Researcher: The target is a CAAX prenyl protease 2/Lysostaphin resistance protein A-like domain-containing protein from Bacillota.

Target sequence: MGWFMAGLATGMAMMLLVHLVQRAGGWVTMGPGEGFGDGRGWASLAALVAVSALEEWFFRGLLFGWMLPRAGSLATLAATSLLFGLLHLGNRVNGLTVFNAVLAGAAFGAARLHTGGLGLAAGIHVGWNLMQWPLLGYPLYGAEERGFLRFPKLLTARPGGPPLLSGGRFGPEASLLDTAAFGLLLVWLLRRMEWL

Starting antibody Fv: VH: EVQLVESGGGLVQPGGSLRLSCAASGFTYTYYIDHWVRQAPGKGLEWVASINVNSLMTSYADSVKGRFTISADTSKNTAYLQMNSLRAEDTAVYYCARKVYVGFFIDIGAFQYWGQGTLVTVSS VL: DIQMTQSPSSLSASVGDRVTITCRASQSIFDDLAWYQQKPGKAPKLLIYSASNLYSGVPSRFSGSRSGTDFTLTISSLQPEDFATYYCQQHLSALRTFGQGTKVEIK

Backbone model:
Amino acid sequence: MGWFMAGLATGMAMMLLVHLVQRAGGWVTMGPGEGFGDGRGWASLAALVAVSALEEWFFRGLLFGWMLPRAGSLATLAATSLLFGLLHLGNRVNGLTVFNAVLAGAAFGAARLHTGGLGLAAGIHVGWNLMQWPLLGYPLYGAEERGFLRFPKLLTARPGGPPLLSGGRFGPEASLLDTAAFGLLLVWLLRRMEWL
Amino acid sequence: EVQLVESGGGLVQPGGSLRLSCAASGFTYTYYIDHWVRQAPGKGLEWVASINVNSLMTSYADSVKGRFTISADTSKNTAYLQMNSLRAEDTAVYYCARKVYVGFFIDIGAFQYWGQGTLVTVSS
Amino acid sequence: DIQMTQSPSSLSASVGDRVTITCRASQSIFDDLAWYQQKPGKAPKLLIYSASNLYSGVPSRFSGSRSGTDFTLTISSLQPEDFATYYCQQHLSALRTFGQGTKVEIK
Repeated sequence: MGWFMAGLATGMAMMLLVHLVQRAGGWVTMGPGEGFGDGRGWASLAALVAVSALEEWFFRGLLFGWMLPRAGSLATLAATSLLFGLLHLGNRVNGLTVFNAVLAGAAFGAARLHTGGLGLAAGIHVGWNLMQWPLLGYPLYGAEERGFLRFPKLLTARPGGPPLLSGGRFGPEASLLDTAAFGLLLVWLLRRMEWL
Repeated sequence: EVQLVESGGGLVQPGGSLRLSCAASGFTYTYYIDHWVRQAPGKGLEWVASINVNSLMTSYADSVKGRFTISADTSKNTAYLQMNSLRAEDTAVYYCARKVYVGFFIDIGAFQYWGQGTLVTVSS
Repeated sequence: DIQMTQSPSSLSASVGDRVTITCRASQSIFDDLAWYQQKPGKAPKLLIYSASNLYSGVPSRFSGSRSGTDFTLTISSLQPEDFATYYCQQHLSALRTFGQGTKVEIK
């Protein structure tokens, strides 16, 4: 419980900080939200949390737990990070989005190594997604452009600066700010557990 | 109430082997790094080895690499130092020490808990 | 490796004296330095971590400071129980290194 809440706060703070940098740079404009007034919105929010938690349960629970005693920490971290990144390949990704997905997977894996459980990793993952989409209304991996679900938003974030800084219509995961956020988290976790 | 207790020290001939144990009790922390630190008679402290019990990463001082192996059995709350190919200069009191993580954003970095030490004498 | 040079190697002092012990790192370690107290036949005890932070339960007469790569442990008014050997330790690297020690003796 405590690790999940610490992760949740951390992930939300990371995305909020990215947002504040986007605002200071003039790379995002904000508009009104939508969709919180019906059960479909709440179901979509529950699905977002469930999918994020299930991803961490699989990668940081099952796969990490099986592999760590057999292959050691470096190999386990590398393999789970690469697989996490590769499973985020799609028609509208580019090299930076794949790199950022691998980097996020490494940060989540380091959180798993740091605490010995999946709570911190799941919290960070869920917290980042919650701040990104239902709170701030940024695009999530281009999901709205694909047209399948309308997720509820408190606010709407419209990226408008250089794509490397804003992430464009794909969302923050296509930005160098995502790279910086998860890169710093990874280094902090590796340093804290004295890997480095 | 928290306690680290070393055992397994003794007299051994050069080239011999010993296994030291560090039994922990009273700890509620689930994340920690265990260390071995030695002190030759009349000399200062020398760090020997460490193990992070969650990441399974180990580190060794150059003076013991290849000869000493640190390990841990968290189900028994015990860390071990397997010492092989012992030399006279390995004669020392061996302490176990524990670095615990006391909060999510706080990292003391230093060793908060120490055992009483166990004497290893390497002599023919 | 990061070498820690501690001075003096010993000193004599009276109860009530202000005592200063120094430790120099061979390279920048930021504030990642700890001080330990060790009495004869006993294990070391943590006094100061991160250069200046007093560990829980340590009397306030102990203090630490940093200037560049130079670190100082100060005992503002030496007490009878403070006669011991003091060690600095860098904790920047996982490969910890200690200073040579400073023995504080009764004058």

Modeller: All structures and outcomes here are computed predictions, unconfirmed by experiment. Numbering is sequential along each chain; H: and L: mark the antibody's heavy and light chains, and unprefixed residues are the target's.

Researcher: What does H:L56A/H:Y101Q do in the first round?

Modeller: It brings a large predicted loss. H:Leu56 in CDR-H2 only grazes Leu68, while H:Tyr101 in CDR-H3 lies against His114 and Arg192 and hydrogen-bonds to the Arg192 backbone. The variant has no reliable placement. Losing the ring may matter more, but the substitutions aren't separated.

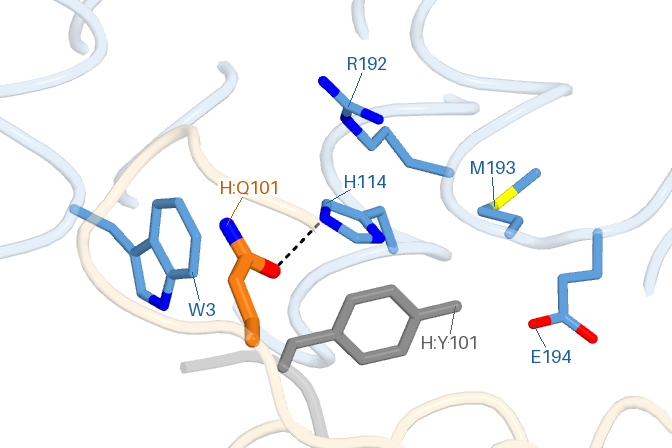
H:Y101Q near His114 and Arg192, with the old side chain gray, the new one orange and target residues blue. These views use one predicted model apiece and draw its polar contacts as dashes; some don't hold up in repeat predictions, and the text doesn't count them.

Researcher: And H:N52F, in CDR-H2?

Modeller: Predicted affinity is lower. Asparagine hydrogen-bonds to the Met193 backbone, whereas phenylalanine rests against His114 and Met193 without a polar group. L:Ala94 gains contact with Glu194, but H:Asn54 leaves Gly116. A bulky ring unable to hydrogen-bond may suit this spot poorly.

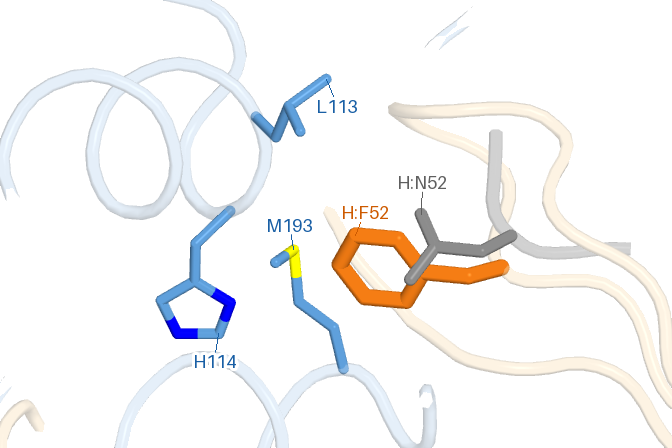
H:N52F with Leu113, His114 and Met193.

Researcher: How about H:S55A/L:A94P?

Modeller: That is a predicted gain and becomes the best design so far. H:Ala55 keeps serine's contact with Leu113 and adds a hydrogen bond from its backbone to Ser73. In CDR-L3, alanine hardly reaches Glu194, but L:Pro94 sits against both Glu194 and Leu196, perhaps also stiffening the loop. Either substitution could be responsible.

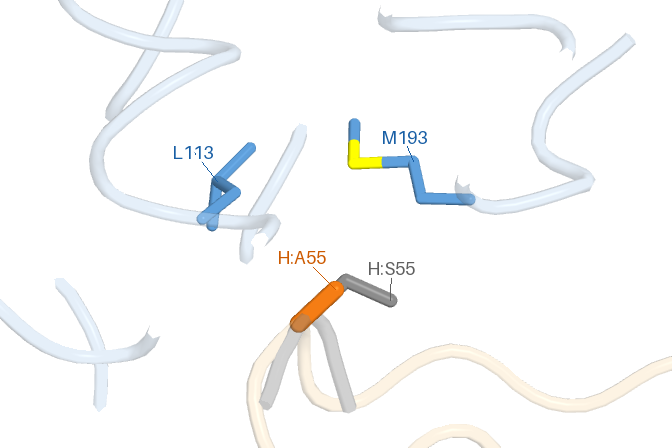
H:S55A with Leu113 and Met193.

Researcher: What about L:R96K, also in CDR-L3?

Modeller: It is predicted to be harmless, without improving enough to be kept. Lysine preserves arginine's salt bridge to Glu194, so either positive side chain seems to serve. Elsewhere, L:Leu92 settles against Arg191 and the H:Ala55 bond to Ser73 disappears.

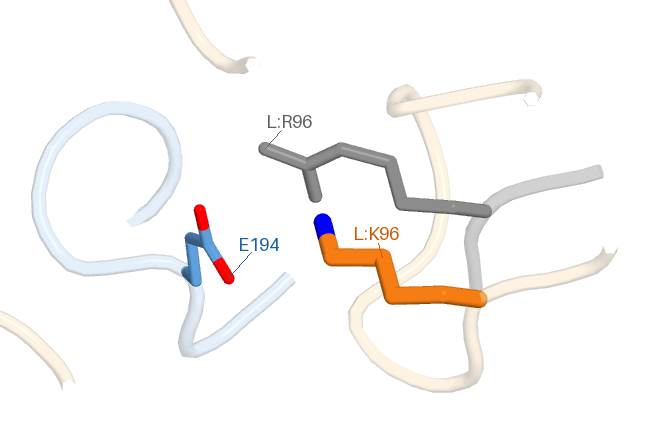
L:R96K with Glu194.

Researcher: How does H:N54R/L:R96H fare?

Modeller: It is far less likely to bind, by the model. H:Asn54 hydrogen-bonds to the His114 backbone and touches Gly116, where a long arginine may not fit. Histidine, being mostly uncharged, is a doubtful replacement in the L:Arg96 salt bridge. With no trustworthy pose, both explanations remain guesses.

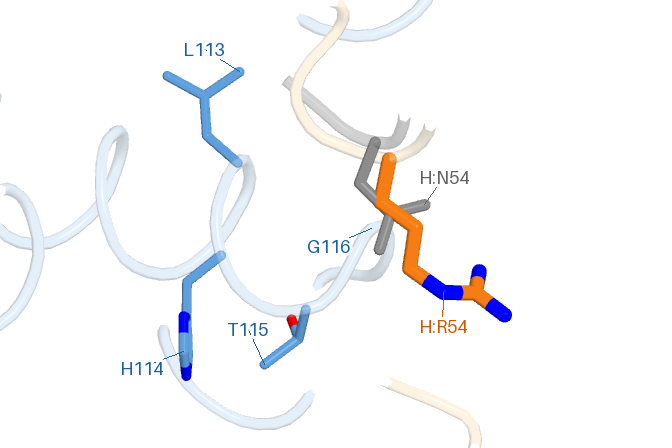
H:N54R with Leu113, His114, Thr115 and Gly116.

Researcher: And H:N52I?

Modeller: Predicted affinity is about unchanged, so asparagine stays. Isoleucine trades the Met193 backbone bond for contact with Glu194. CDR-H2 loses its contacts with Gly116, Ser73 and Leu113, but CDR-H1 may compensate: H:Thr30 bonds to the Thr115 backbone, and H:Tyr31 leans on Met193 and bonds to its backbone. The asparagine's bond appears replaceable.

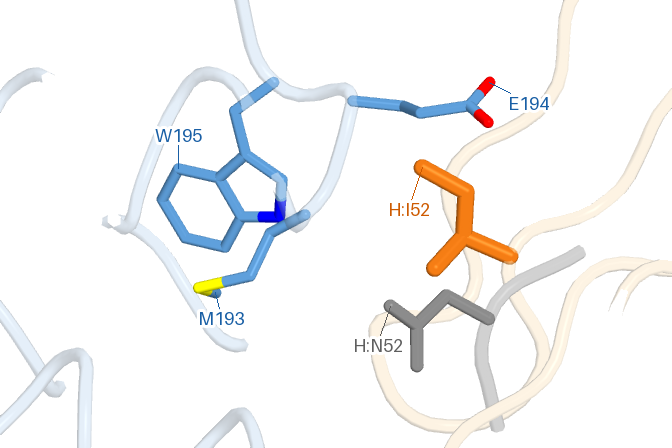
H:N52I with Met193, Glu194 and Trp195.

Researcher: What comes of H:Y31D/L:R96N?

Modeller: A large predicted loss, with no convincing placement. In CDR-H1, H:Tyr31 lies against Trp3 and His114, ring surfaces that a small, charged aspartate would probably cover poorly. Asparagine also removes the charge that L:Arg96 offers Glu194. The blame can't be divided.

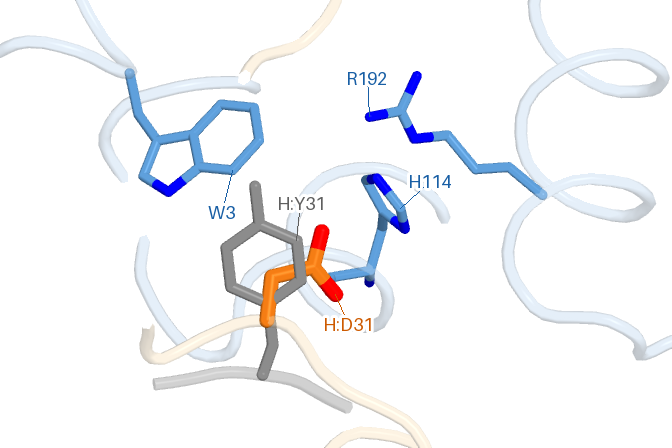
H:Y31D with Trp3, His114 and Arg192.

Researcher: What about H:K99S/H:F104Y, both in CDR-H3?

Modeller: The pair is predicted to be very harmful, and the pose becomes uncertain. Serine cannot replace the salt bridge from H:Lys99 to Glu194. H:Phe104 nestles among Trp3, Ala6, Leu120 and Trp188, with its backbone bonded to Arg192. An added hydroxyl might be unwelcome in that greasy patch, though it isn't tested alone.

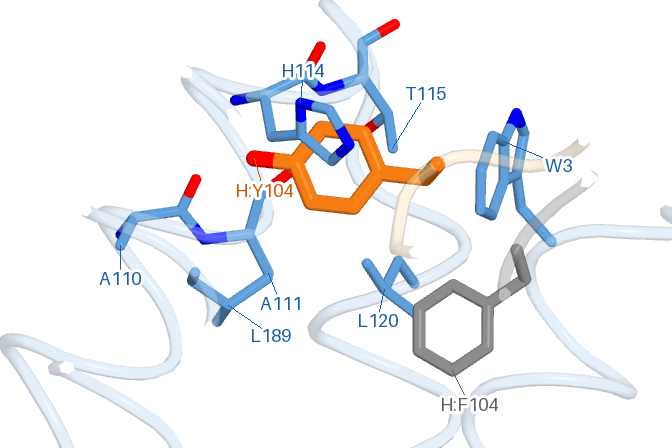
H:F104Y laid onto the earlier design's pose, with Trp3, His114, Leu120 and Leu189.

Researcher: And H:K99L alone?

Modeller: It is a much poorer predicted binder. Leucine has no charge to pair with Glu194, and no dependable pose emerges. Since this substitution stands alone, it points to the lysine's salt bridge as an anchor, and losing that bridge could also explain the previous round.

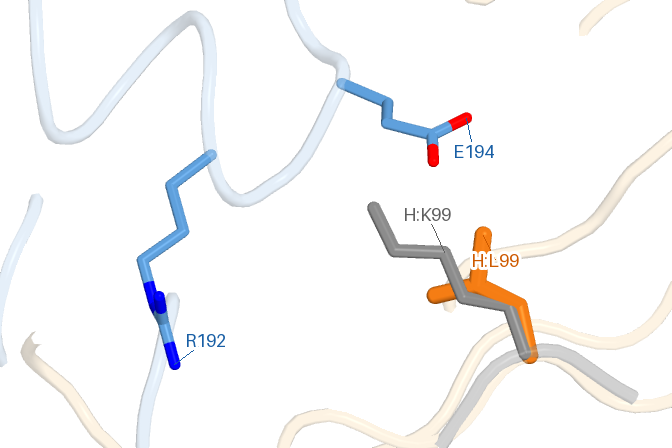
H:K99L laid onto the earlier design's pose, with Arg192 and Glu194.

Researcher: What does H:I33T/H:M57L do?

Modeller: It makes no real predicted difference and isn't kept. In CDR-H1, threonine touches Glu194 as isoleucine does; in CDR-H2, leucine takes over methionine's contact with Trp195. Each retains its partner, which may explain the tolerance, although H:Asn54 slips off Gly116.

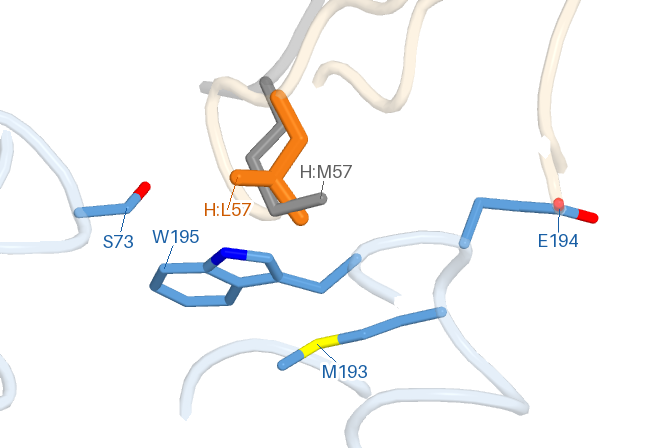
H:M57L with Ser73, Met193, Glu194 and Trp195.

Researcher: How about H:L56Y?

Modeller: Predicted affinity holds level, and leucine remains. Tyrosine keeps the contact with Leu68 and extends to Pro69. There seems to be room for a ring here, but little reward for the extra surface.

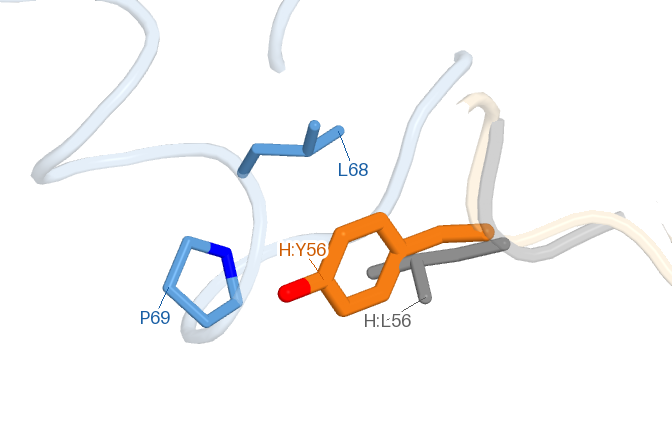
H:L56Y with Leu68 and Pro69.

Researcher: And H:M57L/H:F105Y?

Modeller: This is predicted to be helpful and becomes the best design so far. H:Leu57 again stays against Trp195. In CDR-H3, H:Phe105 only brushes Thr10 and Arg192, whereas tyrosine, with its added hydroxyl, hydrogen-bonds to Thr10. That bond is a plausible cause, as H:M57L was part of a neutral pair earlier, but neither substitution is isolated.

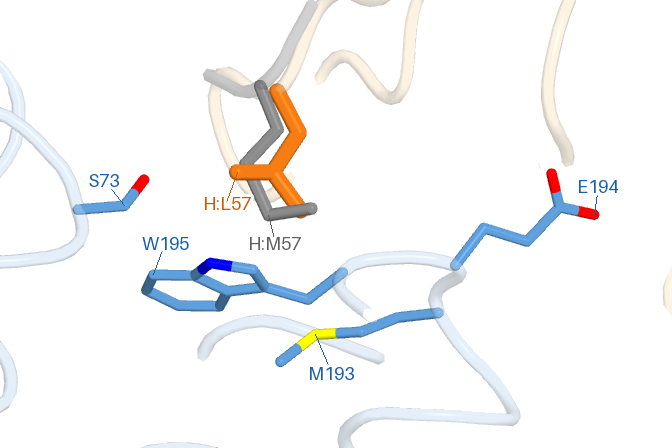
H:M57L with Ser73, Met193, Glu194 and Trp195.

Researcher: What happens with H:N52H?

Modeller: There is neither a predicted gain nor a loss, so it isn't adopted. Histidine gives up the Met193 backbone bond and rests against His114 and Met193, as phenylalanine does, but also hydrogen-bonds to His114. That may be why this ring is tolerated. Meanwhile H:Tyr31 picks up His114 and H:Leu56 leaves Leu68.

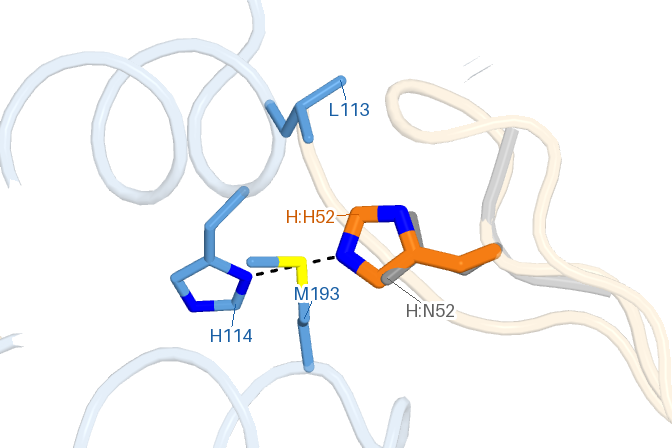
H:N52H with Leu113, His114 and Met193.

Researcher: And H:Y31V?

Modeller: Predicted affinity is higher, making this the best design so far. By this stage tyrosine contacts only Trp3, while valine fits against Trp3, His114 and Thr115. H:Asn54 also gains contact with Thr115 and a hydrogen bond to its backbone. A compact, nonpolar side chain may let both loops settle closer.

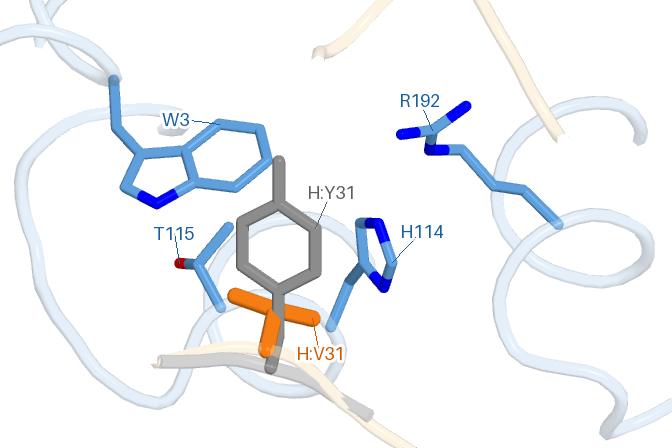
H:Y31V with Trp3, His114, Thr115 and Arg192.

Researcher: What about H:T30F/H:I33V, both in CDR-H1?

Modeller: By the model, that variant is much less likely to bind. H:Thr30 skims Trp3, and phenylalanine finds no lasting partner. Shortening H:Ile33 to valine nearly removes its contact with Glu194, though the similarly sized threonine retained it earlier. These small contact changes don't explain so large a drop.

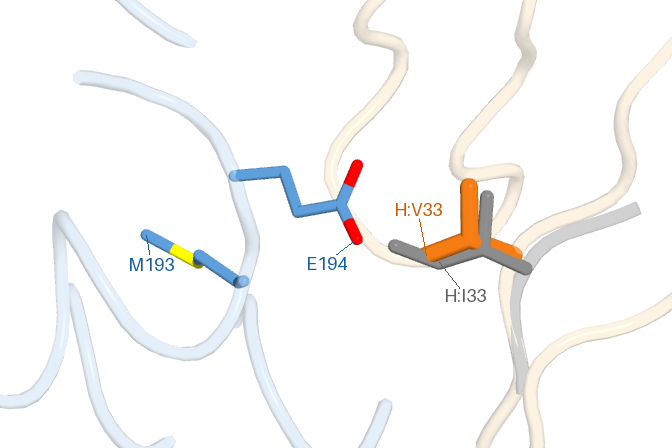
H:I33V with Met193 and Glu194.

Researcher: And H:Y101R/H:F104L?

Modeller: That is a predicted loss. H:Arg101 hydrogen-bonds to His114 and still touches Arg192, but puts like charges together and loses tyrosine's bond to the Arg192 backbone. H:Leu104 keeps the greasy patch but no longer reaches Thr10. The backbones at H:103, H:104 and H:106 all let go of Arg192. A new salt bridge from H:Asp107 to Arg192 and contact between H:Leu57 and Met193 apparently cannot compensate. Either substitution could be disturbing the loop.

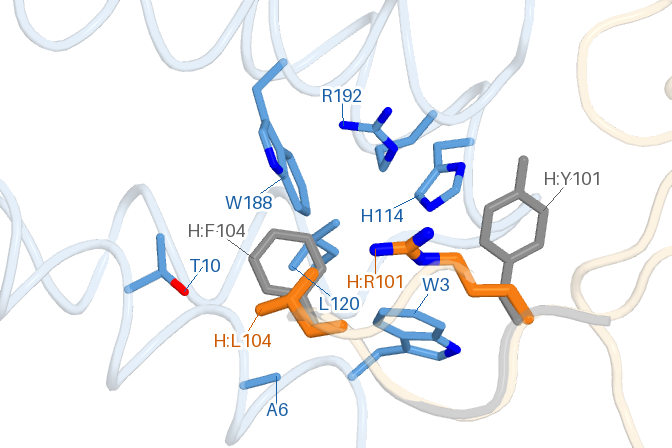
H:F104L/H:Y101R with Trp3, Thr10, His114, Leu120, Trp188 and Arg192.

Researcher: Which design comes out best overall?

Modeller: The one carrying H:Y31V/H:S55A/H:M57L/H:F105Y/L:A94P. It is a far better predicted binder than the start, with a confidently modelled interface.

Final sequence: VH: EVQLVESGGGLVQPGGSLRLSCAASGFTYTVYIDHWVRQAPGKGLEWVASINVNALLTSYADSVKGRFTISADTSKNTAYLQMNSLRAEDTAVYYCARKVYVGFYIDIGAFQYWGQGTLVTVSS VL: DIQMTQSPSSLSASVGDRVTITCRASQSIFDDLAWYQQKPGKAPKLLIYSASNLYSGVPSRFSGSRSGTDFTLTISSLQPEDFATYYCQQHLSPLRTFGQGTKVEIK

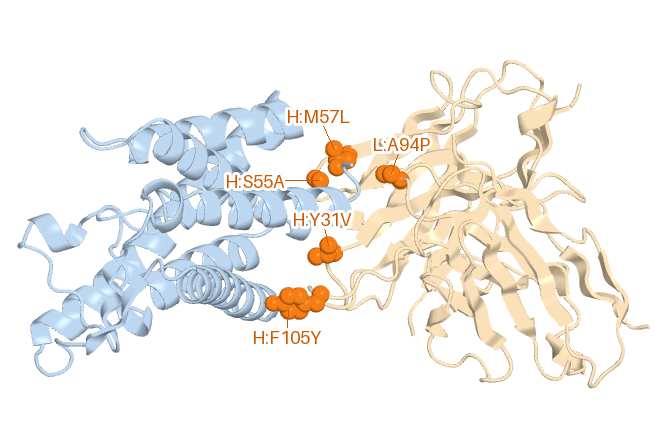
The whole final complex, with the target pale blue, the binder pale orange and side chains that differ from the start as orange spheres.

Researcher: So what does this target want from a binder?

Modeller: The predictions favor a grip on its C-terminal end. Glu194 pairs with positive side chains: lysine at H:99, and arginine or lysine at L:96. Arg192 is held by H:Tyr101 and the CDR-H3 backbone, while H:Phe104 covers the hydrophobic patch of Trp3, Ala6, Leu120 and Trp188.

Around that core, they favor a compact nonpolar residue at H:31 and retain H:Asn54 for the backbone of His114 and Thr115. H:Ala55 with L:Pro94, and H:Tyr105 with H:Leu57, are supported as pairs. There is some freedom at H:52, which accepts asparagine, isoleucine or histidine, and at H:56, which accepts leucine or tyrosine.

The clearest things to avoid are an uncharged H:99 and phenylalanine at H:52. Removing the charge at L:96, replacing H:Tyr101 or H:Phe104, and introducing H:Arg54, H:Asp31, H:Phe30 or H:Val33 also look risky, though that evidence comes only from paired substitutions.